# Designing a minibinder against YceD

The target is YceD, the large ribosomal RNA subunit accumulation protein of Pseudomonadota: MSEYLKSTDYVNAYDLARDRRVISGKVRLTDMPRLREEICPTDAECVFEIKGMTAKKGWPGAVMTLAAKVPLICNHCGKPMEFPIESDVLFRFARDEKEADSIPIDDEDDTEVVVGSEKLNLMEWIEEEILLSLPYVPVHDYACKSDIEAPKQEEPKKENPFAKLKDLQGLRKN

The starting design is a helical minibinder of 79 residues: MTGRELIEAVIRLLRRHSKRRARQLEDVLEQFPDLSDEEIEIVLEEYYEKYVARSPRMPKRYKRAFEELFEEWREERRR

A model of the two together, with the target as the first chain:
């Protein structure tokens, strides 16, 4: 019921699904420690809704809806960009890893299979989903101009696309 | 094994767990089809650190399988 999600907020995944509970709220992007390392400093928030349900074949499940504008650094030009997240993710809760591994992967079924928990940490769950929704190589959706390197018209050879990424992540040289 | 074959093997491994995790790396290959073996190694090291090692939900067997593929490939390169 808190407006802002806390790192100590948990749910029993199986009760969530059985009782078709609805949990909604907001979480500050910077309250999520793994995500904080990947984004620009920001006051931005993610608005979420988690709705318990019965998934295919009677599996306990949930739908997670996320909405956020995530500040990233464009890998092409090195300047800030906002990446919009507007997503629905359907989950099935397995009881353990063995059960999760027994579920066939169906190319037409976008359901995520995760091991459920009686004490599922909501912030960790949301953080993982946000991280999975971000582009691995963020770039503007328009032709942006790089102060580091201008576009060229040459033979069809591509420059090393990760040279700029390494420069932006230079602290990782350790 | 080439770096391309390595990342494709990693993608197949991840797809058995989650299509979205596999899609992250598939999108890299679609966006950058001419990555060198060294560039692919960097991509996979970074991906492992950000999305595999620290993931609270990635099953342990997939973390180990990722590590074994990567170590096998690095051993071949030392020769």
């Amino acid at each position: 019921m808190s407006e802002y999600l806390k790192s100590t907020d948990y749910v029993n995944a199986y009760d969530l699904a059985r009782d078709r509970r609805v949990i909604s709220g907001k979480v500050r992007l910077t309250d999520m420690p793994r995500l904080r390392e990947e984004i620009c400093p920001t006051d931005a928030e993610c608005v979420f809704e988690i709705k318990g349900m019965t998934a295919k074949k009677g599996w306990p499940g949930a739908v997670m809806t996320l909405a956020a504008k995530v500040p990233l650094i464009c890998n092409h030009c090195g300047k800030p960009m906002e990446f919009p997240i507007e997503s629905d993710v359907l989950f099935r809760f397995a009881r353990d890893e063995k059960e999760a591994d027994s579920i066939p992967i169906d190319d037409e079924d976008d359901t995520e299979v995760v091991v459920g928990s009686e004490k599922l940490n909501l912030m960790e769950w949301i953080e993982e989903e946000i991280l999975l929704s971000l582009p691995y190589v963020p770039v503007h959706d328009y032709a942006c101009k790089s102060d580091i390197e201008a576009p060229k018209q040459e033979e069809p050879k591509k420059e090393n696309p990760f040279a700029k990424l390494k420069d932006l992540q230079g602290l990782r040289k350790n | 094994m080439t770096g391309r074959e390595l990342i494709e093997a990693v993608i197949r491994l991840l797809r058995r767990h989650s299509k979205r995790r596999a899609r992250q790396l598939e999108d890299v290959l679609e966006q950058f089809p001419d990555l060198s073996d060294e560039e692919i190694e960097i991509v996979l090291e970074e991906y492992y650190e950000k999305y595999v090692a620290r993931s609270p939900r990635m099953p342990k067997r997939y973390k180990r399988a990722f590590e074994e593929l990567f170590e096998e490939w690095r051993e071949e390169r030392r020769r």

The site on the target mixes acidic residues, including Glu37, Glu38, Asp101, Glu112, Glu128 and Glu129, with hydrophobic ones, including Val114, Leu132, Tyr136 and Val137. Every structure and change in binding described here is computed by a model, not measured. Each trial mutates the best design so far, called the parent sequence.

## The binder's loops and their surroundings

Trial 1. Do arginine in place of Gln24, tyrosine in place of Glu46 and tryptophan in place of Arg57 damage binding?

Result: They don't; predicted binding is stable, and the parent sequence stays. Trp57 trades a salt bridge with target Glu129 for packing against target Leu120 and Trp125. Arg24 adds a hydrogen bond to the backbone of target Leu131, while Tyr46 loses the one to target Tyr136. The pose shifts, and gains may offset losses.

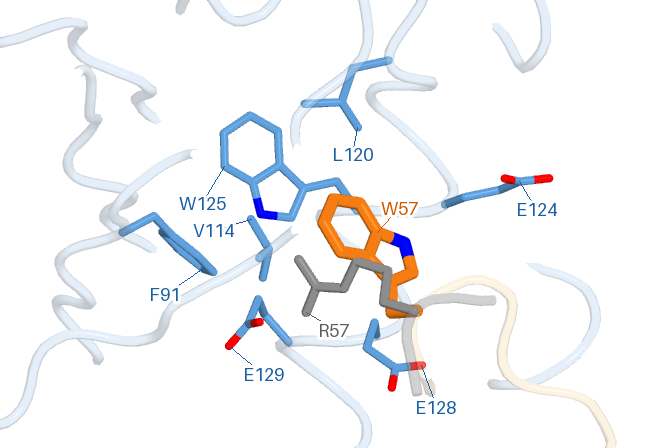
Tryptophan in place of Arg57 near target Val114, Leu120 and Trp125, with the old side chain gray, the new one orange and target residues blue. Dashes in these pictures mark polar contacts in a single prediction; a bond that most other predictions lack is treated as absent in the text.

Trial 2. Does valine in place of Pro59 increase binding, decrease it or leave it unchanged?

Result: Predicted binding decreases sharply. The proline rests against target Glu97, whereas valine finds no steady partner, and binder Ser55 loses its hydrogen bond to target Glu128. Proline's rigid ring probably holds this loop in shape.

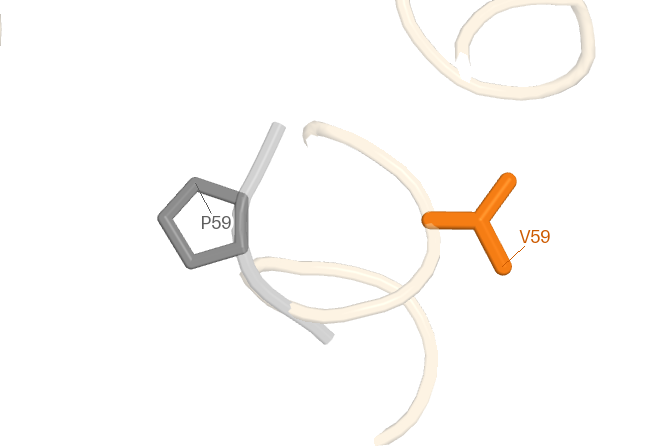
Valine in place of Pro59, with the old binder laid onto the new pose and no target residue close enough to draw.

Trial 3. With glutamate in place of Arg15, does binding drop?

Result: No, it holds steady in the model, and the mutation is not kept. Either side chain only grazes target Ile105 from the first helix, which may explain why reversing the charge matters little.

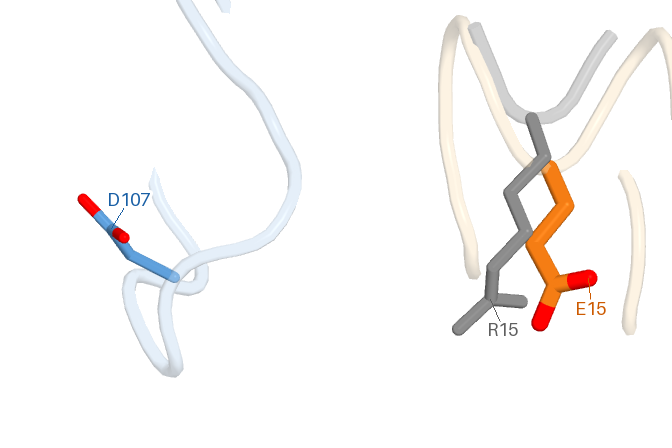
Glutamate in place of Arg15, beside target Asp107.

Trial 4. Were the binder to carry valine in place of Phe32, serine in place of Val43 and glycine in place of Arg54, how would it fare?

Result: Likely far worse than the parent sequence. Val32 reaches target Leu165 but leaves Val137 and Phe162, Ser43 also loses target Phe162, and Gly54 cannot form the salt bridge with target Glu37. All three side chains shrink, and the blame cannot be divided.

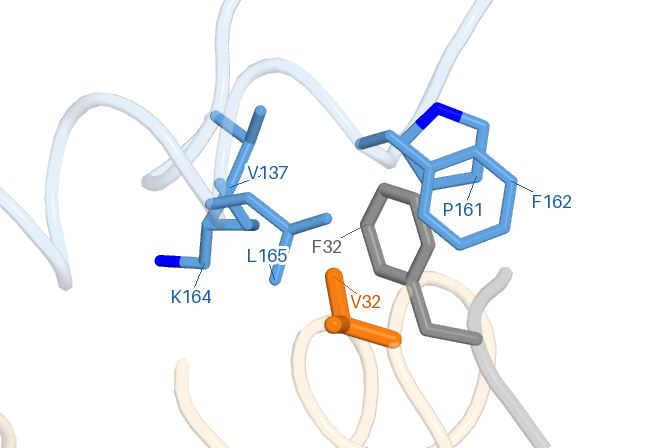
Valine in place of Phe32, near target Val137, Pro161, Phe162 and Leu165.

## The third helix and the charged contacts

Trial 5. With lysine in place of Arg54, is binding tightened or loosened?

Result: Seemingly neither, by prediction, so arginine stays. Lysine still lies against target Arg34 and pairs with target Glu37, suggesting that either long, positive side chain serves.

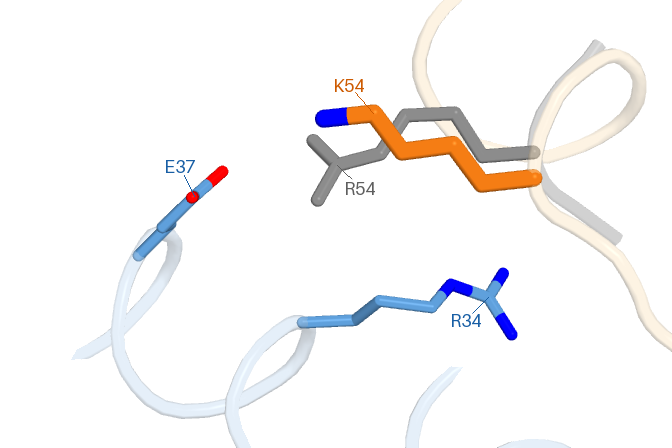
Lysine in place of Arg54, beside target Arg34 and Glu37.

Trial 6. Do glutamine in place of Arg20, aspartate in place of Ser55 and glutamate in place of Arg61 damage binding?

Result: They do; predicted binding suffers badly. Gln20 offers hydrogen bonds where arginine made salt bridges with target Glu112 and Glu129. Asp55 puts a negative charge beside target Glu128, and Glu61 loses the salt bridge with target Asp101. Together they plausibly make the binder too negative for this acidic surface.

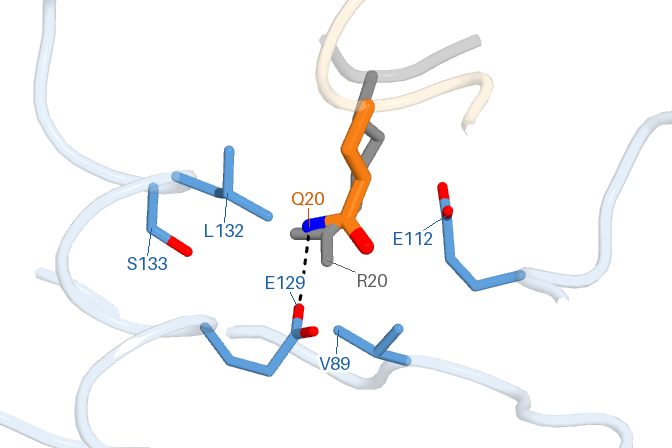
Glutamine in place of Arg20, near target Glu112, Glu129 and Leu132.

Trial 7. How does aspartate in place of Glu46 affect binding?

Result: Predicted binding increases, and this becomes the parent sequence. The shorter acid keeps the hydrogen bond to target Tyr136 and adds packing against target Leu165, although binder Ser18 loses its bond to target Glu112. A less flexible side chain may hold the Tyr136 bond at lower cost.

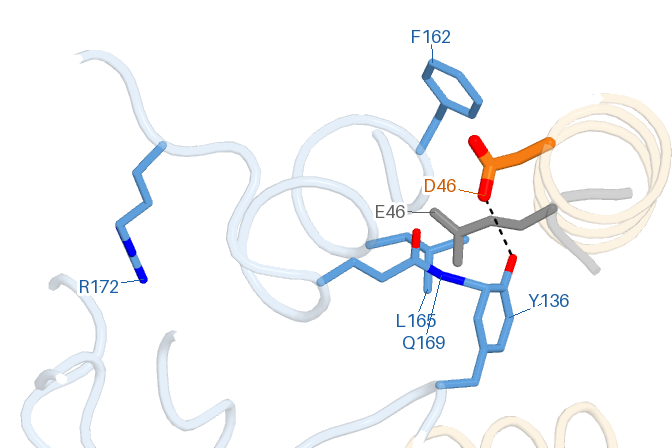
Aspartate in place of Glu46, near target Tyr136, Phe162 and Leu165.

Trial 8. With lysine in place of Gln31, valine in place of Tyr47 and glutamate in place of Arg61, does binding drop?

Result: Yes, it drops in the model. Lys31 largely leaves target Val137, while the smaller Val47 still meets target Tyr136. Glu61 turns a salt bridge with target Asp101 into a meeting of like charges, a plausible but unisolated cause.

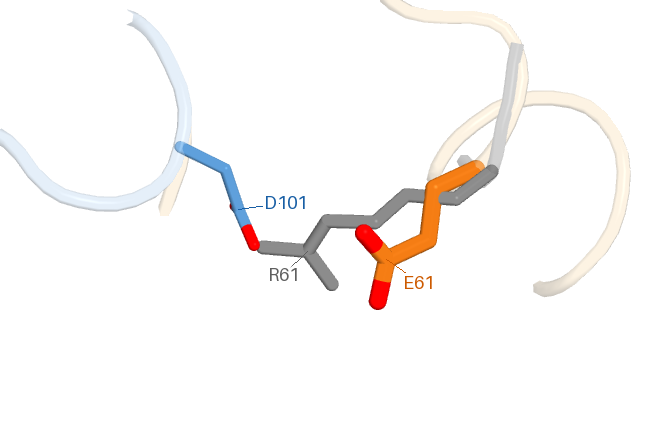
Glutamate in place of Arg61, beside target Asp101.

Trial 9. How would the binder fare with asparagine in place of Arg16, glutamate in place of Arg21 and lysine in place of Arg61?

Result: Likely on par with the parent sequence, which stays. Position 16 remains marginal, and Lys61 preserves the salt bridge with target Asp101. Glu21 now faces target Glu128 with a like charge but still packs against target Leu132. New contacts, including a salt bridge from binder Arg15 to target Asp107, may compensate.

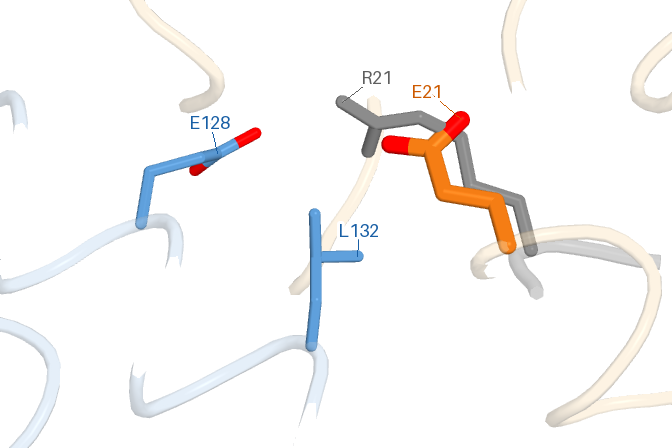
Glutamate in place of Arg21, near target Glu128 and Leu132.

## Around target Tyr136 and the neighbouring acids

Trial 10. With glutamine in place of Ser18 and tyrosine in place of Phe32, is binding tightened or loosened?

Result: Tightened, by the look of the prediction, and both mutations are carried forward. Gln18 reaches target Glu112 and Leu132, where serine had no steady contact. Phe32 only brushes target Asn75 in the parent sequence, whereas Tyr32 packs against target Val137, Pro161 and Phe162. Either mutation, or both, could be responsible.

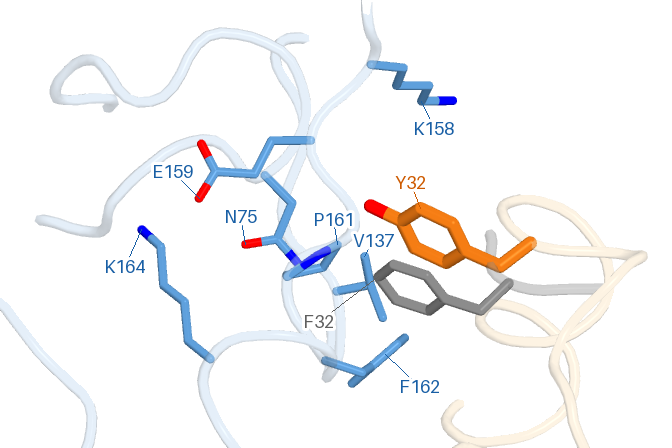
Tyrosine in place of Phe32, near target Asn75, Val137, Pro161 and Phe162.

Trial 11. Do methionine in place of Glu39, arginine in place of Tyr51 and glutamine in place of Arg77 damage binding?

Result: They don't; predicted binding is stable, and none is kept. Met39 picks up target Leu168, and position 77 stays clear of the target. Arg51 turns a hydrogen bond with target Glu38 into a salt bridge but leaves target Tyr136. Binder Lys50 loses its own bridge to that glutamate, so this may be an even exchange.

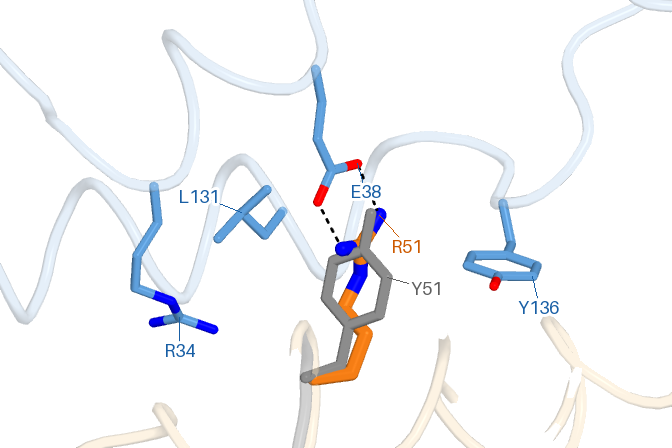
Arginine in place of Tyr51, near target Glu38, Leu131 and Tyr136.

Trial 12. What do leucine in place of Glu41 and tyrosine in place of Arg54 do to binding?

Result: Predicted binding decreases greatly. Position 41 has no steady target contact before or after, while Tyr54 loses the salt bridge with target Glu37. Since lysine is tolerated there and the glycine variant also fares poorly, the missing charge is the likelier cause.

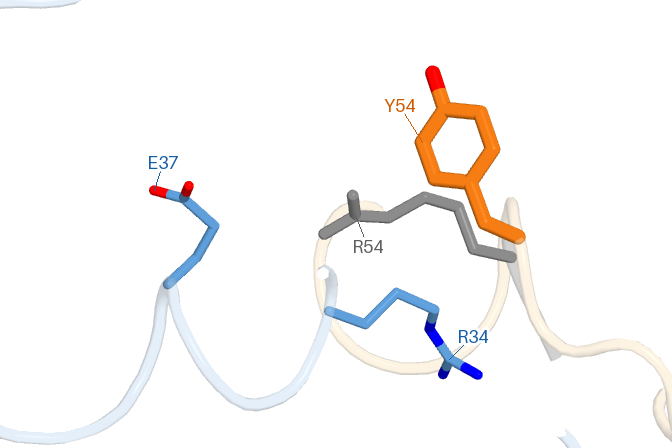
Tyrosine in place of Arg54, beside target Arg34 and Glu37.

## The binder's helices and their flanking loops

Trial 13. With isoleucine in place of Val10, does binding drop?

Result: No, the computed binding holds steady, and valine stays. Neither residue makes steady contact from the first helix, so an extra methylene probably matters little.

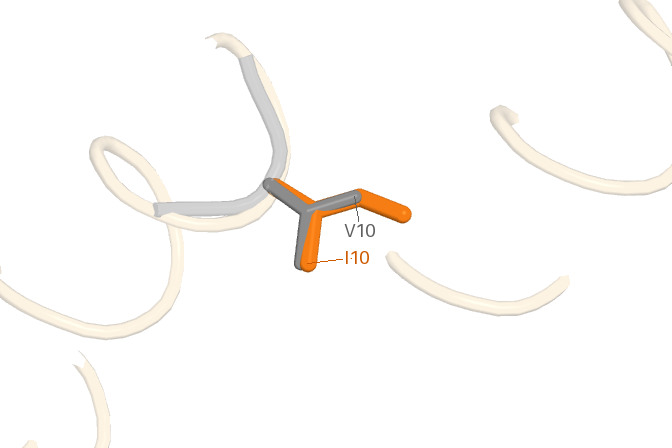
Isoleucine in place of Val10, with no target residue close enough to draw.

Trial 14. Were the binder to carry lysine in place of Arg20, asparagine in place of Leu35 and glutamate in place of Arg61, how would it fare?

Result: Likely far worse than the parent sequence. Lys20 keeps the salt bridge with target Glu129 but not Glu112, which arginine's broad tip also reaches. Asn35 loses target Phe162, and Glu61 sits near the like charges of target Glu97 and Asp101. Every variant with Glu61 has ranked lower, though always alongside other mutations.

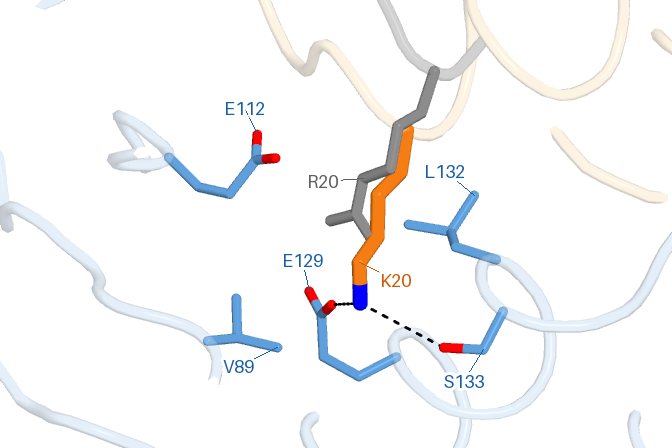
Lysine in place of Arg20, near target Glu112, Glu129 and Leu132.

Trial 15. With lysine in place of Tyr47, is binding tightened or loosened?

Result: Greatly loosened, according to the model. Lysine still packs against target Tyr136 and hydrogen-bonds to its backbone, so local contacts do not explain the loss. The pose shifts, however, and binder Gln18, Arg20 and Arg21 each lose a target contact. The aromatic ring may help seat the whole binder.

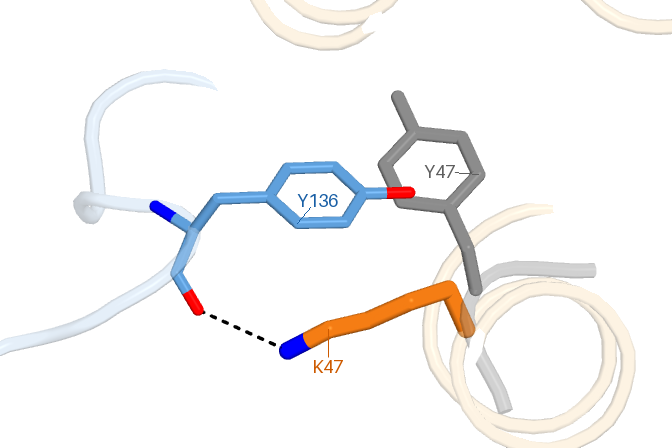
Lysine in place of Tyr47, beside target Tyr136.

Trial 16. Do histidine in place of Lys19, arginine in place of Tyr32 and threonine in place of Glu39 damage binding?

Result: They do; predicted binding suffers. His19 gains packing against target Ile105, and Thr39 only skims target Leu168. Arg32 abandons target Val137, Pro161 and Phe162, a nonpolar patch that presumably suits a ring better than a charge, though this mutation is not tested alone.

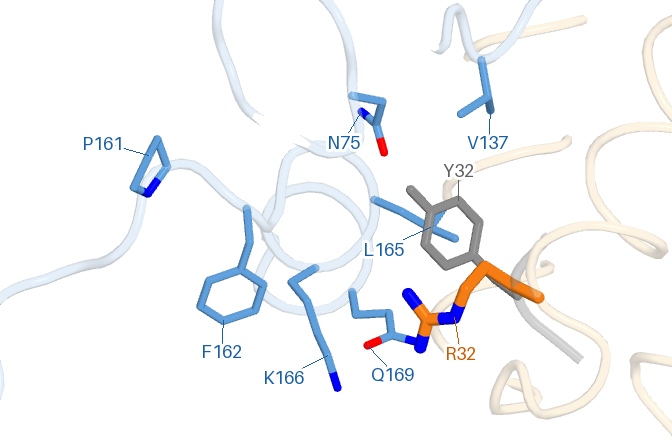
Arginine in place of Tyr32, near target Val137, Pro161 and Phe162.

Trial 17. Do isoleucine in place of Gln31, arginine in place of Tyr51 and tyrosine in place of Arg57 increase binding, decrease it or leave it unchanged?

Result: Predicted binding increases, and all three are kept. Ile31 exchanges a hydrogen bond to the backbone of target Val137 for added packing against target Val139. Arg51 again pairs with target Glu38. Tyr57 gives up salt bridges with target Glu112 and Glu129, adds packing against target Leu120 and Trp125, and hydrogen-bonds to the latter's backbone. Better nonpolar coverage may explain the gain, but earlier variants with Arg51 or an aromatic at 57 only tied, so no single mutation earns the credit.

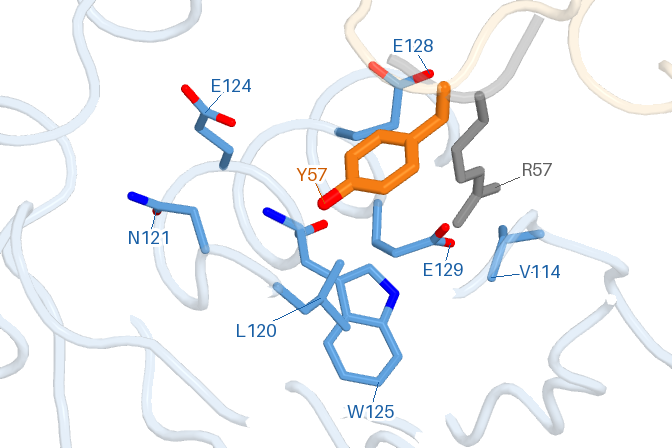
Tyrosine in place of Arg57, near target Val114, Leu120, Trp125 and Glu128.

## What the target wants

The best design comes from trial 17 and carries Gln18, Ile31, Tyr32, Asp46, Arg51 and Tyr57. Its interface is confidently modelled, and it is predicted to bind far better than the start: MTGRELIEAVIRLLRRHQKRRARQLEDVLEIYPDLSDEEIEIVLEDYYEKRVARSPYMPKRYKRAFEELFEEWREERRR

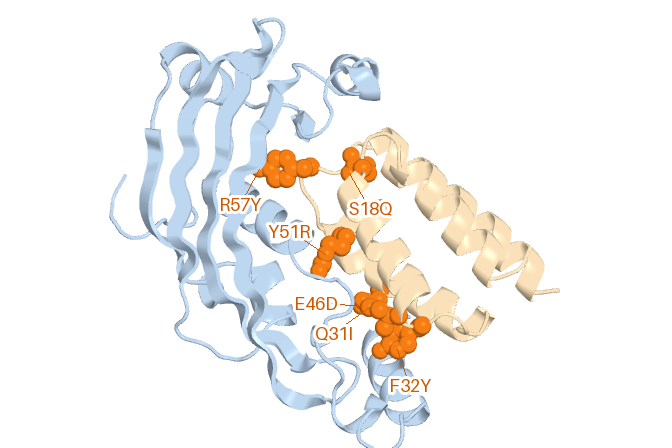
The final complex, with the target pale blue, the binder pale orange and side chains that differ from the start as orange spheres.

The predictions favor positive binder side chains facing the target's acids: arginine at 20 for Glu112 and Glu129, arginine or lysine at 54 for Glu37, and probably either at 61, near Asp101, although that contact is absent from the final model.

Around target Tyr136, they favor aspartate at binder position 46 and tyrosine at 47, and they favor keeping Pro59 in the loop. With less certainty, because these mutations arrive in groups, they favor Ile31 and Tyr32 against target Val137, Arg51 against target Glu38, and Tyr57 against target Val114, Leu120 and Trp125.

They disfavor lysine at 47 and valine at 59 and, on grouped evidence, acids at 55 and 61, an uncharged residue at 54, and a small or charged one at 32.